User: The target is the S1 motif domain of the rRNA biogenesis protein RRP5 from Arabidopsis thaliana.

Target sequence: GLVTHGWITKIEKHGCFVRFYNGVQGFVPRFELGLEPGSDPDSVFHVGEVVKCRVTSAVHGTQRITLSFM

Starting nanobody, numbered sequentially along the chain: QVQLVESGGGLVQAGGSLRLSCAASGLVSSIANMAWFRRAPGKEREFVAAILWKFGFTYYADSVKGRFTISRDHAKNTVSLQMNSLRPEDTAVYYCAASDEYLPDSELDPENADYWGQGTRVTVSA

Modelled complex:
């Protein structure tokens, strides 16, 4: 549930990678990007863009973080 | 906190196949990426293949695309590398690696891996 901000480091068809100020990088799967069906992620987002993220999964004591833009 | 153990290396003739396995134990729930790297004699470790553990998306070095396949078995906490059409230049020690954060293929460098296996030797004879 945590909401925070990061910047996009890589855009792929399957989702986006987002890095946070503490250096940790998380992943936003395609279905959590909030895109219209058929839209290409790189037509909507760009590398370096600051985005608001909700943490949907984080394992305590680890840096494995799954994110959502929705 | 994660231990990785490779197996499946050996000697094979050019054109042949080998399947490498990497078993993960310990805090396996922390793994975001698993990857294979290799080190040829006298060279630095180089990226071979990777998989986003939870989602199954795969990445390959250009030199192995179409010949190698990375796959996972969640039930056994293992990742495998099927190596087909082997060439003498594939001769190397192959290392299993894991990261506890998600990394795109542009960041799949040895310095970004958090855990390493001991390596398994693959020799491809002409």
């Amino acid at each position: 549930g945590l909401v925070t901000h990061g910047w996009i480091t890589k855009i792929e068809k399957h989702g986006c990678f987002v890095r946070f100020y503490n250096g940790v990088q998380g992943f936003v799967p395609r279905f959590e990007l909030g895109l219209e069906p058929g839209s290409d992620p790189d037509s909507v987002f760009h590398v370096g863009e600051v985005v608001k993220c909700r943490v949907t999964s984080a394992v305590h004591g680890t840096q494995r973080i799954t994110l959502s833009f929705m | 906190q994660v231990q990785l153990v490779e197996s499946g290396g050996g000697l094979v003739q050019a054109g042949g196949s080998l399947r490498l396995s990497c078993a993960a134990s310990g805090l396996v729930s922390s793994i975001a990426n698993m990857a294979w790297f290799r080190r040829a004699p006298g060279k630095e470790r180089e990226f071979v293949a990777a998989i986003l553990w939870k989602f199954g998306f795969t990445y390959y070095a250009d030199s192995v695309k179409g010949r190698f396949t990375i796959s996972r078995d969640h039930a056994k906490n293992t990742v495998s590398l099927q190596m087909n059409s082997l060439r003498p230049e594939d001769t190397a020690v192959y290392y299993c690696a894991a990261s506890d954060e998600y990394l795109p293929d542009s960041e799949l460098d040895p310095e970004n891996a958090d855990y390493w296996g001991q390596g398994t030797r693959v020799t491809v004879s002409a």

All structures and effects on binding here are a prediction model's plausible guesses, not measurements.

In round one, what happens when the binder takes Leu103 to Phe and Pro104 to Tyr?

Reply: The pair ranks worse than the start, which remains the baseline. Both mutations put aromatic rings into CDR3, but neither design has a reliable placement on the target, so contacts cannot explain the drop.

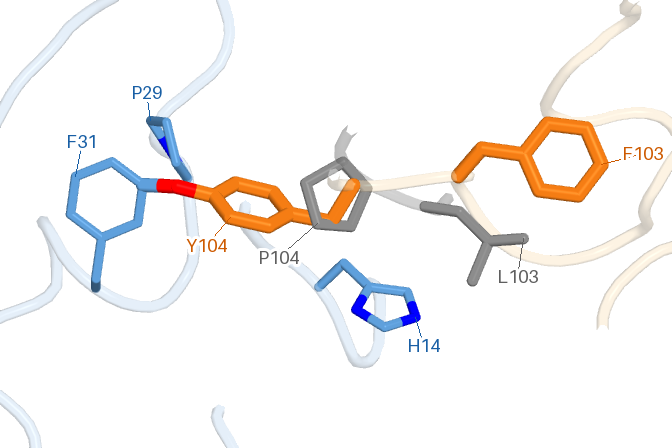
Leu103 to Phe and Pro104 to Tyr near target His14, Pro29 and Phe31, with the old binder overlaid on the new pose, old side chains gray, new ones orange and target residues blue. Throughout, dashed lines are the polar contacts of just the one model drawn; the text counts only contacts that most of the models share.

User: What about Leu52 to Pro in the binder's CDR2?

Reply: It is expected to hurt and is dropped. Proline restricts the backbone and removes a hydrogen bond donor, which might disturb the fold, but the pose is uncertain before and after.

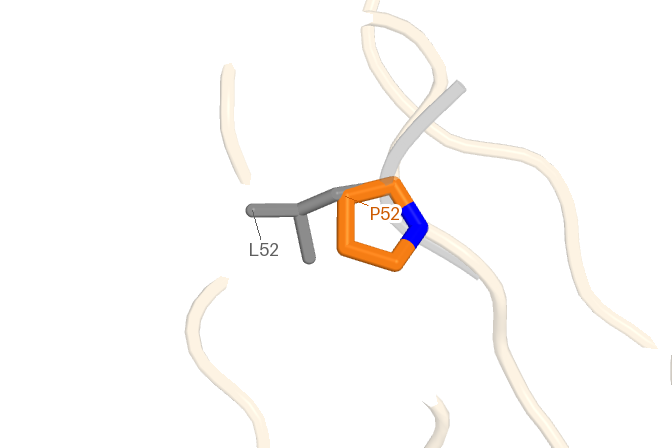
Leu52 to Pro, with the old binder overlaid and no target residue close enough to draw.

User: And binder Phe55 to Leu with Asp100 to Glu?

Reply: Together they are predicted to weaken binding, so the baseline stays. CDR2 loses a ring and CDR3 gets a longer acid, with no dependable pose to show which matters.

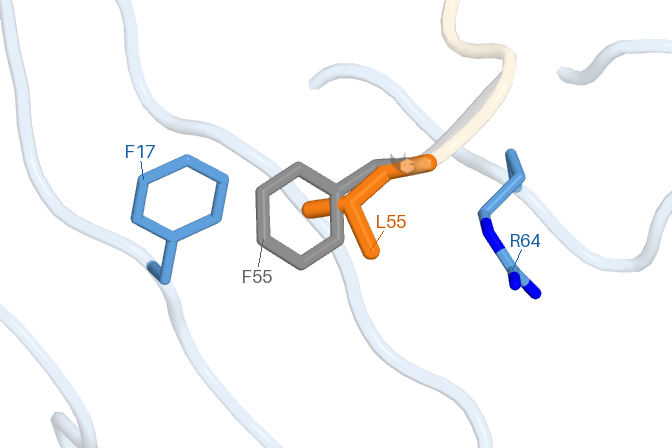
Phe55 to Leu near target Phe17 and Arg64, with the old binder overlaid.

User: How does Glu101 to Arg in CDR3 fare?

Reply: It ranks about the same and is not kept. The binder's placement remains unresolved despite the charge reversal.

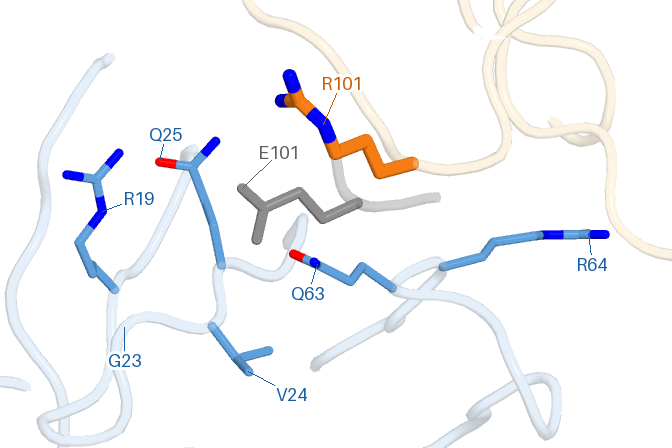
Glu101 to Arg among target Arg19, Gln25, Gln63 and Arg64.

User: What if the binder takes Phe57 to Tyr and Glu107 to Asp?

Reply: That is predicted to be harmful, and both are discarded. They add a hydroxyl in CDR2 and shorten an acid in CDR3, but there are no trustworthy contacts to compare.

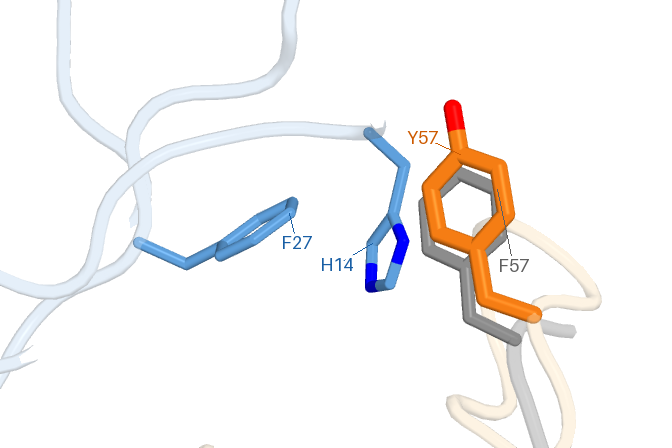
Phe57 to Tyr beside target His14 and Phe27.

User: What does binder Pro104 to Leu do?

Reply: It ranks worse, so proline stays. Its rigidity may help shape CDR3, though the uncertain poses cannot confirm that.

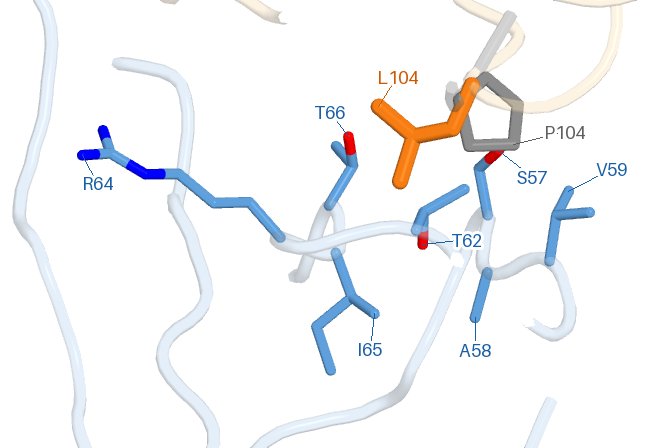
Pro104 to Leu near target Val59, Thr62, Arg64 and Thr66, with the old binder overlaid.

User: And Pro104 to Tyr on its own?

Reply: This is also expected to hurt and is set aside, again without a settled pose. Since both an aliphatic and an aromatic replacement rank lower, the loop may need proline's shape.

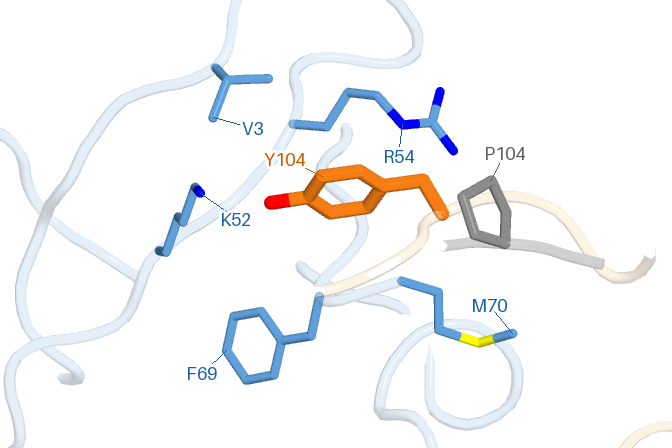
Pro104 to Tyr near target Val3, Lys52, Arg54 and Phe69, with the old binder overlaid.

User: What comes of binder Ser30 to Tyr with Asp109 to Lys?

Reply: The pair is predicted to stabilize the complex and becomes the baseline. The binder now has a well-defined pose, in which Tyr30 of CDR1 rests against target Thr62, while Lys109 of CDR3 makes no consistent contact. The ring offers more packing surface than serine, but the charge reversal could act indirectly, so neither gets sole credit.

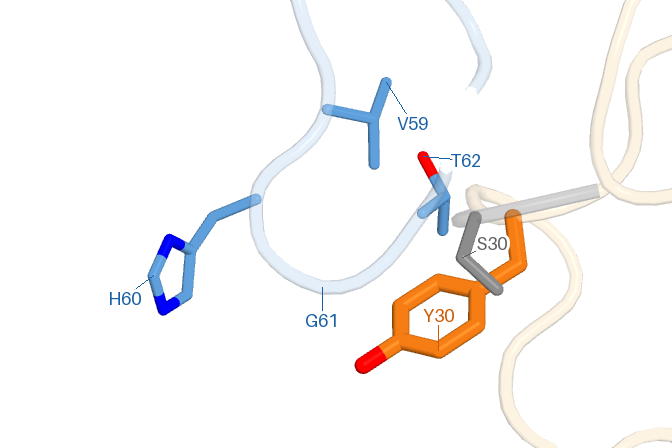
Ser30 to Tyr beside target Val59, His60, Gly61 and Thr62.

User: How about Ser106 to Asp in CDR3?

Reply: It is predicted to strengthen binding and is carried forward. Serine only grazes Lys10 on a target strand, whereas aspartate forms a salt bridge with it, the likely source of the gain. Binder Asp105 also comes to lie against target Glu12.

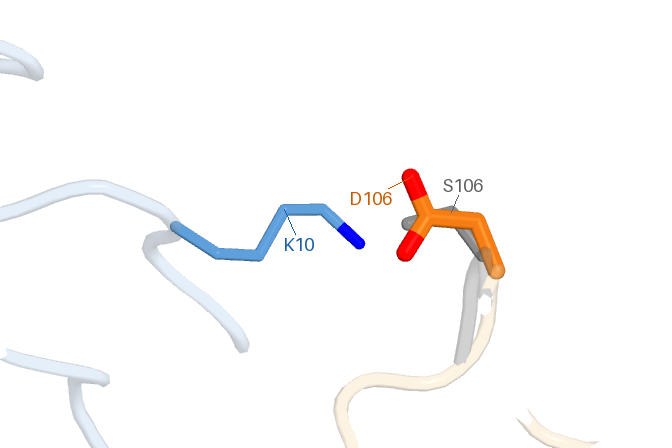
Ser106 to Asp next to target Lys10.

User: What does binder Glu101 to Arg do on this baseline?

Reply: This time it ranks better and is kept. Both side chains lean on target Gln63, so the contacts do not explain why. The same mutation was neutral earlier, which suggests its effect depends on the surrounding sequence.

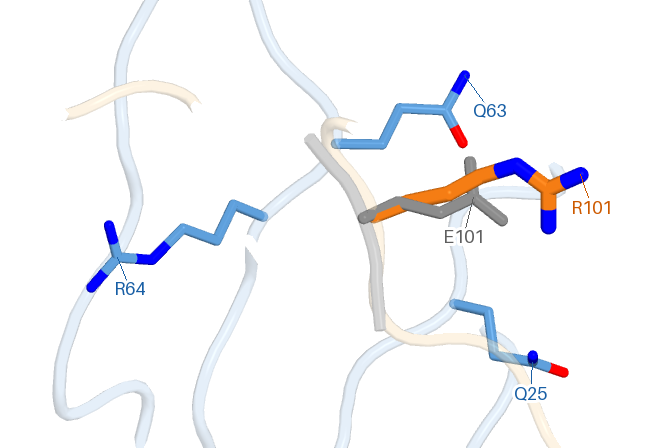
Glu101 to Arg near target Gln25, Gln63 and Arg64.

User: And binder Ala32 to Gln with Phe55 to Met?

Reply: They rank far worse, and the baseline holds. Beforehand, Ala32 in CDR1 sits against target Arg64, and Phe55 touches target Phe27, Pro29, Phe31 and Thr66. Afterward, the binder has no reliable placement. Glutamine may crowd a tight spot, and methionine may cover that largely hydrophobic patch poorly, but this round cannot separate them.

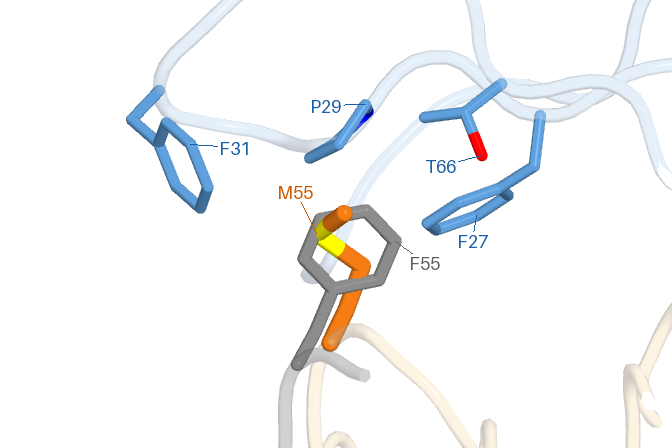
Phe55 to Met with target Phe27, Pro29, Phe31 and Thr66.

User: What about binder Ile31 to Val and Phe57 to Ile?

Reply: The combination is predicted to destabilize the complex and is dropped. Binder Ile31 has a backbone hydrogen bond with target Arg64, which valine scarcely reaches. Binder Phe57 spans target His14, Phe27, Pro29 and Phe31, while isoleucine keeps only the first two. Binder Thr58 and Tyr59 also lose their contacts with target His14, so the smaller side chains may loosen both CDR1 and CDR2.

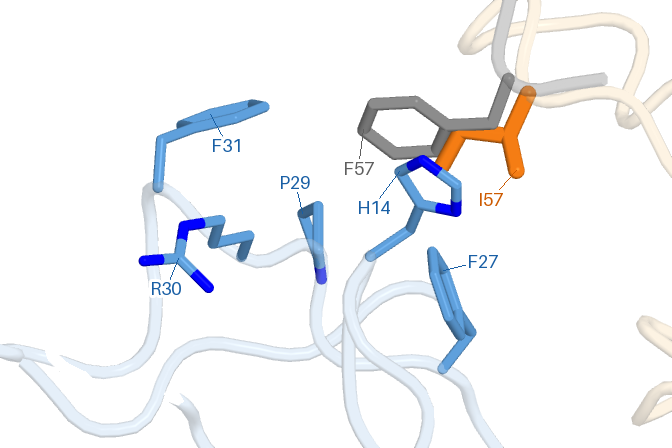
Phe57 to Ile near target His14, Phe27, Pro29 and Phe31.

User: How do binder Leu52 to Phe and Asp100 to Ser compare with the baseline?

Reply: They are predicted to be harmless but no better, so neither is kept. Phe52 adds target Phe17 to leucine's contact with target Phe27, and binder Tyr102 gains packing against target Thr66. Ser100 still touches target Thr62 and keeps the backbone hydrogen bond to Arg64, but loses the one to Gln63. The gains and the loss may cancel.

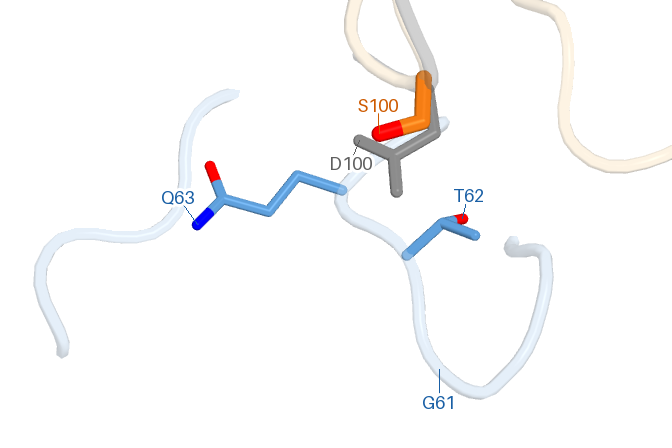
Asp100 to Ser beside target Gly61, Thr62 and Gln63.

User: What happens with binder Met34 to Val and Leu52 to Ile?

Reply: This pair is expected to help and joins the baseline. Position 34 in CDR1 has no lasting target contact either way, and isoleucine meets target Phe27 as leucine does. Binder Tyr102 gains packing against target Thr66, but it does so in the previous round without a net benefit. The two beta-branched residues might support the binder's loops, though the contacts leave the cause open.

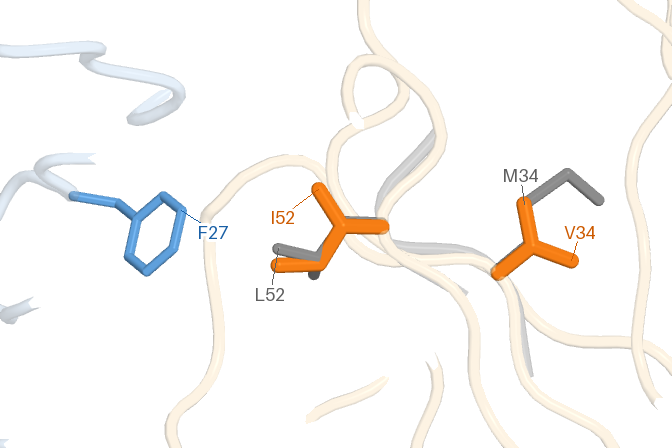
Leu52 to Ile and Met34 to Val with target Phe27.

User: And binder Phe55 to Met alone?

Reply: It is predicted to weaken binding, so phenylalanine stays. Methionine retains target Phe27 and Pro29 but gives up Phe31 and Thr66. A broad, rigid ring seems to cover this patch better than a flexible chain, even a hydrophobic one.

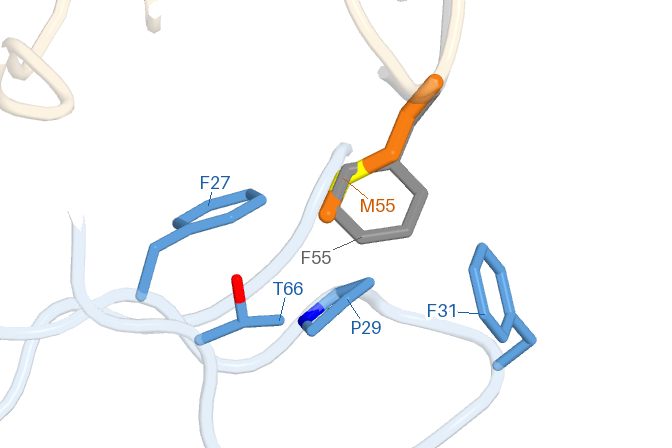
Phe55 to Met among target Phe27, Pro29, Phe31 and Thr66.

User: What does Ser29 to Phe do in CDR1?

Reply: The ranking hardly moves, and the baseline keeps serine. The backbone hydrogen bond to target Arg64 survives and the ring adds contact with target Val59. Binder Tyr30 already covers that valine, which may be why more packing adds little.

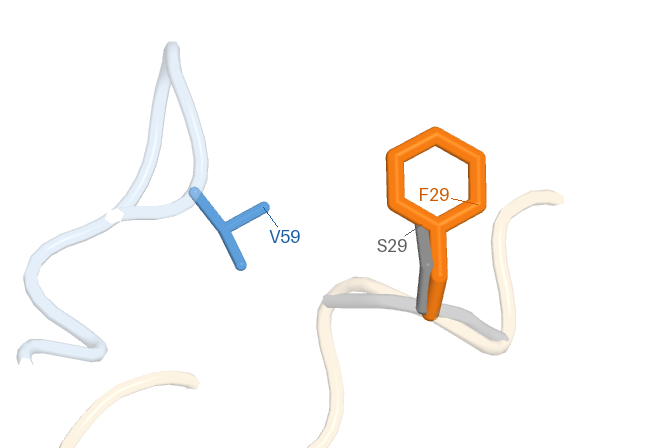
Ser29 to Phe beside target Val59.

User: What about binder Ala32 to Glu with Tyr59 to Asn?

Reply: They are expected to hurt badly, and neither is kept. Glu32 retains alanine's contact with target Arg64 and adds a salt bridge, and binder Lys54 no longer sits near that like charge. However, Asn59 in CDR2 loses tyrosine's hydrogen bond to target Glu12 and its packing against Glu12 and His14. Binder Tyr30 also leaves target Val59, and binder Tyr102 stops packing against target Thr66. These losses apparently outweigh the new charge pair, though either mutation could be responsible.

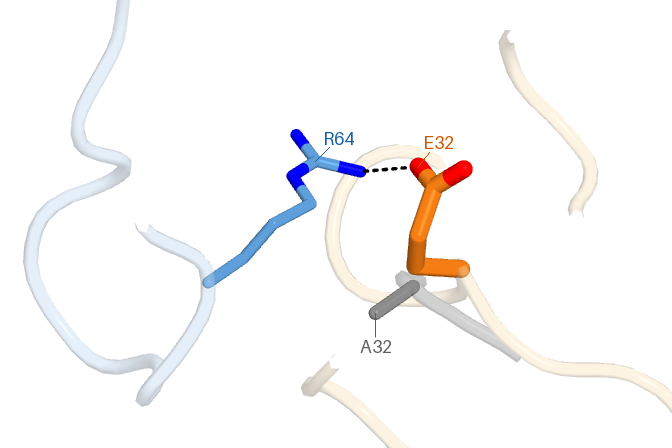
Ala32 to Glu next to target Arg64.

User: And binder Tyr30 to Leu with Asp100 to Lys?

Reply: That design ranks far worse, leaving the baseline unchanged. Leu30 makes a backbone hydrogen bond to target Arg64 but loses the ring's contacts with target Val59 and Thr62. Lys100 still touches Thr62, but the backbone-to-backbone pairing with target Gln63 and Arg64 gives way to a backbone hydrogen bond with Arg64 alone. Binder Arg101 and Tyr102 lose target Gln63 and Ile65, respectively. Binder Lys54 trades its closeness to Arg64 for a hydrogen bond with target Ser57, seemingly too little to compensate.

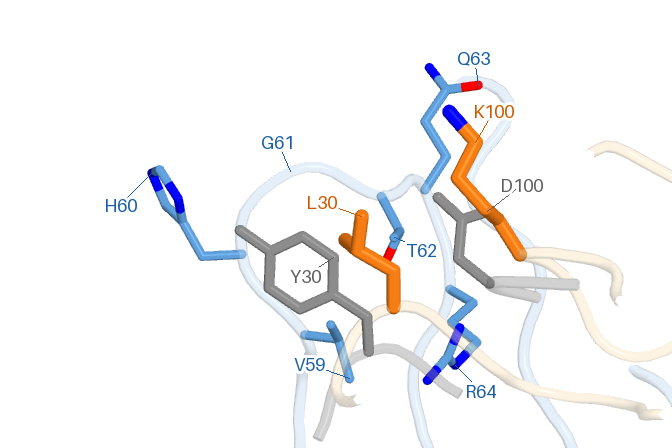
Tyr30 to Leu and Asp100 to Lys along target residues Val59 through Arg64.

User: Which design ranks best overall?

Reply: It carries Ser30 to Tyr, Met34 to Val, Leu52 to Ile, Glu101 to Arg, Ser106 to Asp and Asp109 to Lys. It ranks far better than the start and has a confidently predicted interface.

Its sequence: QVQLVESGGGLVQAGGSLRLSCAASGLVSYIANVAWFRRAPGKEREFVAAIIWKFGFTYYADSVKGRFTISRDHAKNTVSLQMNSLRPEDTAVYYCAASDRYLPDDELKPENADYWGQGTRVTVSA

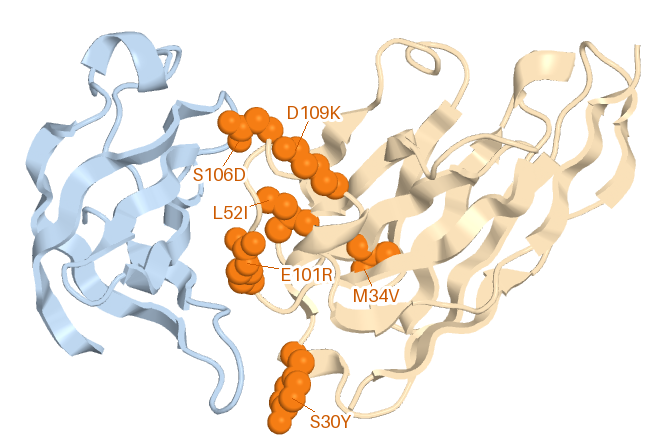
The whole complex, with the target pale blue, the binder pale orange and side chains that differ from the start as orange spheres.

User: What does this target want from a binder?

Reply: The predictions favor aromatic rings at binder positions 55 and 57 over target Phe27, Pro29 and Phe31, with binder Ile52 and Tyr102 also meeting Phe27. Tyrosine suits places where it can both pack and hydrogen bond: binder Tyr59 at target Glu12, and binder Tyr102 at target Thr66.

Along the target loop from Val59 to Arg64, they favor binder Tyr30, a small Ala32, Arg101 and backbone hydrogen bonds at positions 29, 31 and 100. Near target Lys10, they favor binder Pro104 followed by acids. Asp106 forms the salt bridge when introduced, while Asp105 holds it in the best design.

They argue against replacing binder Pro104 or Phe55, or putting proline at 52. Removing the rings at 30, 57 or 59 and enlarging Ala32 also look unfavorable, although that evidence comes only from paired mutations.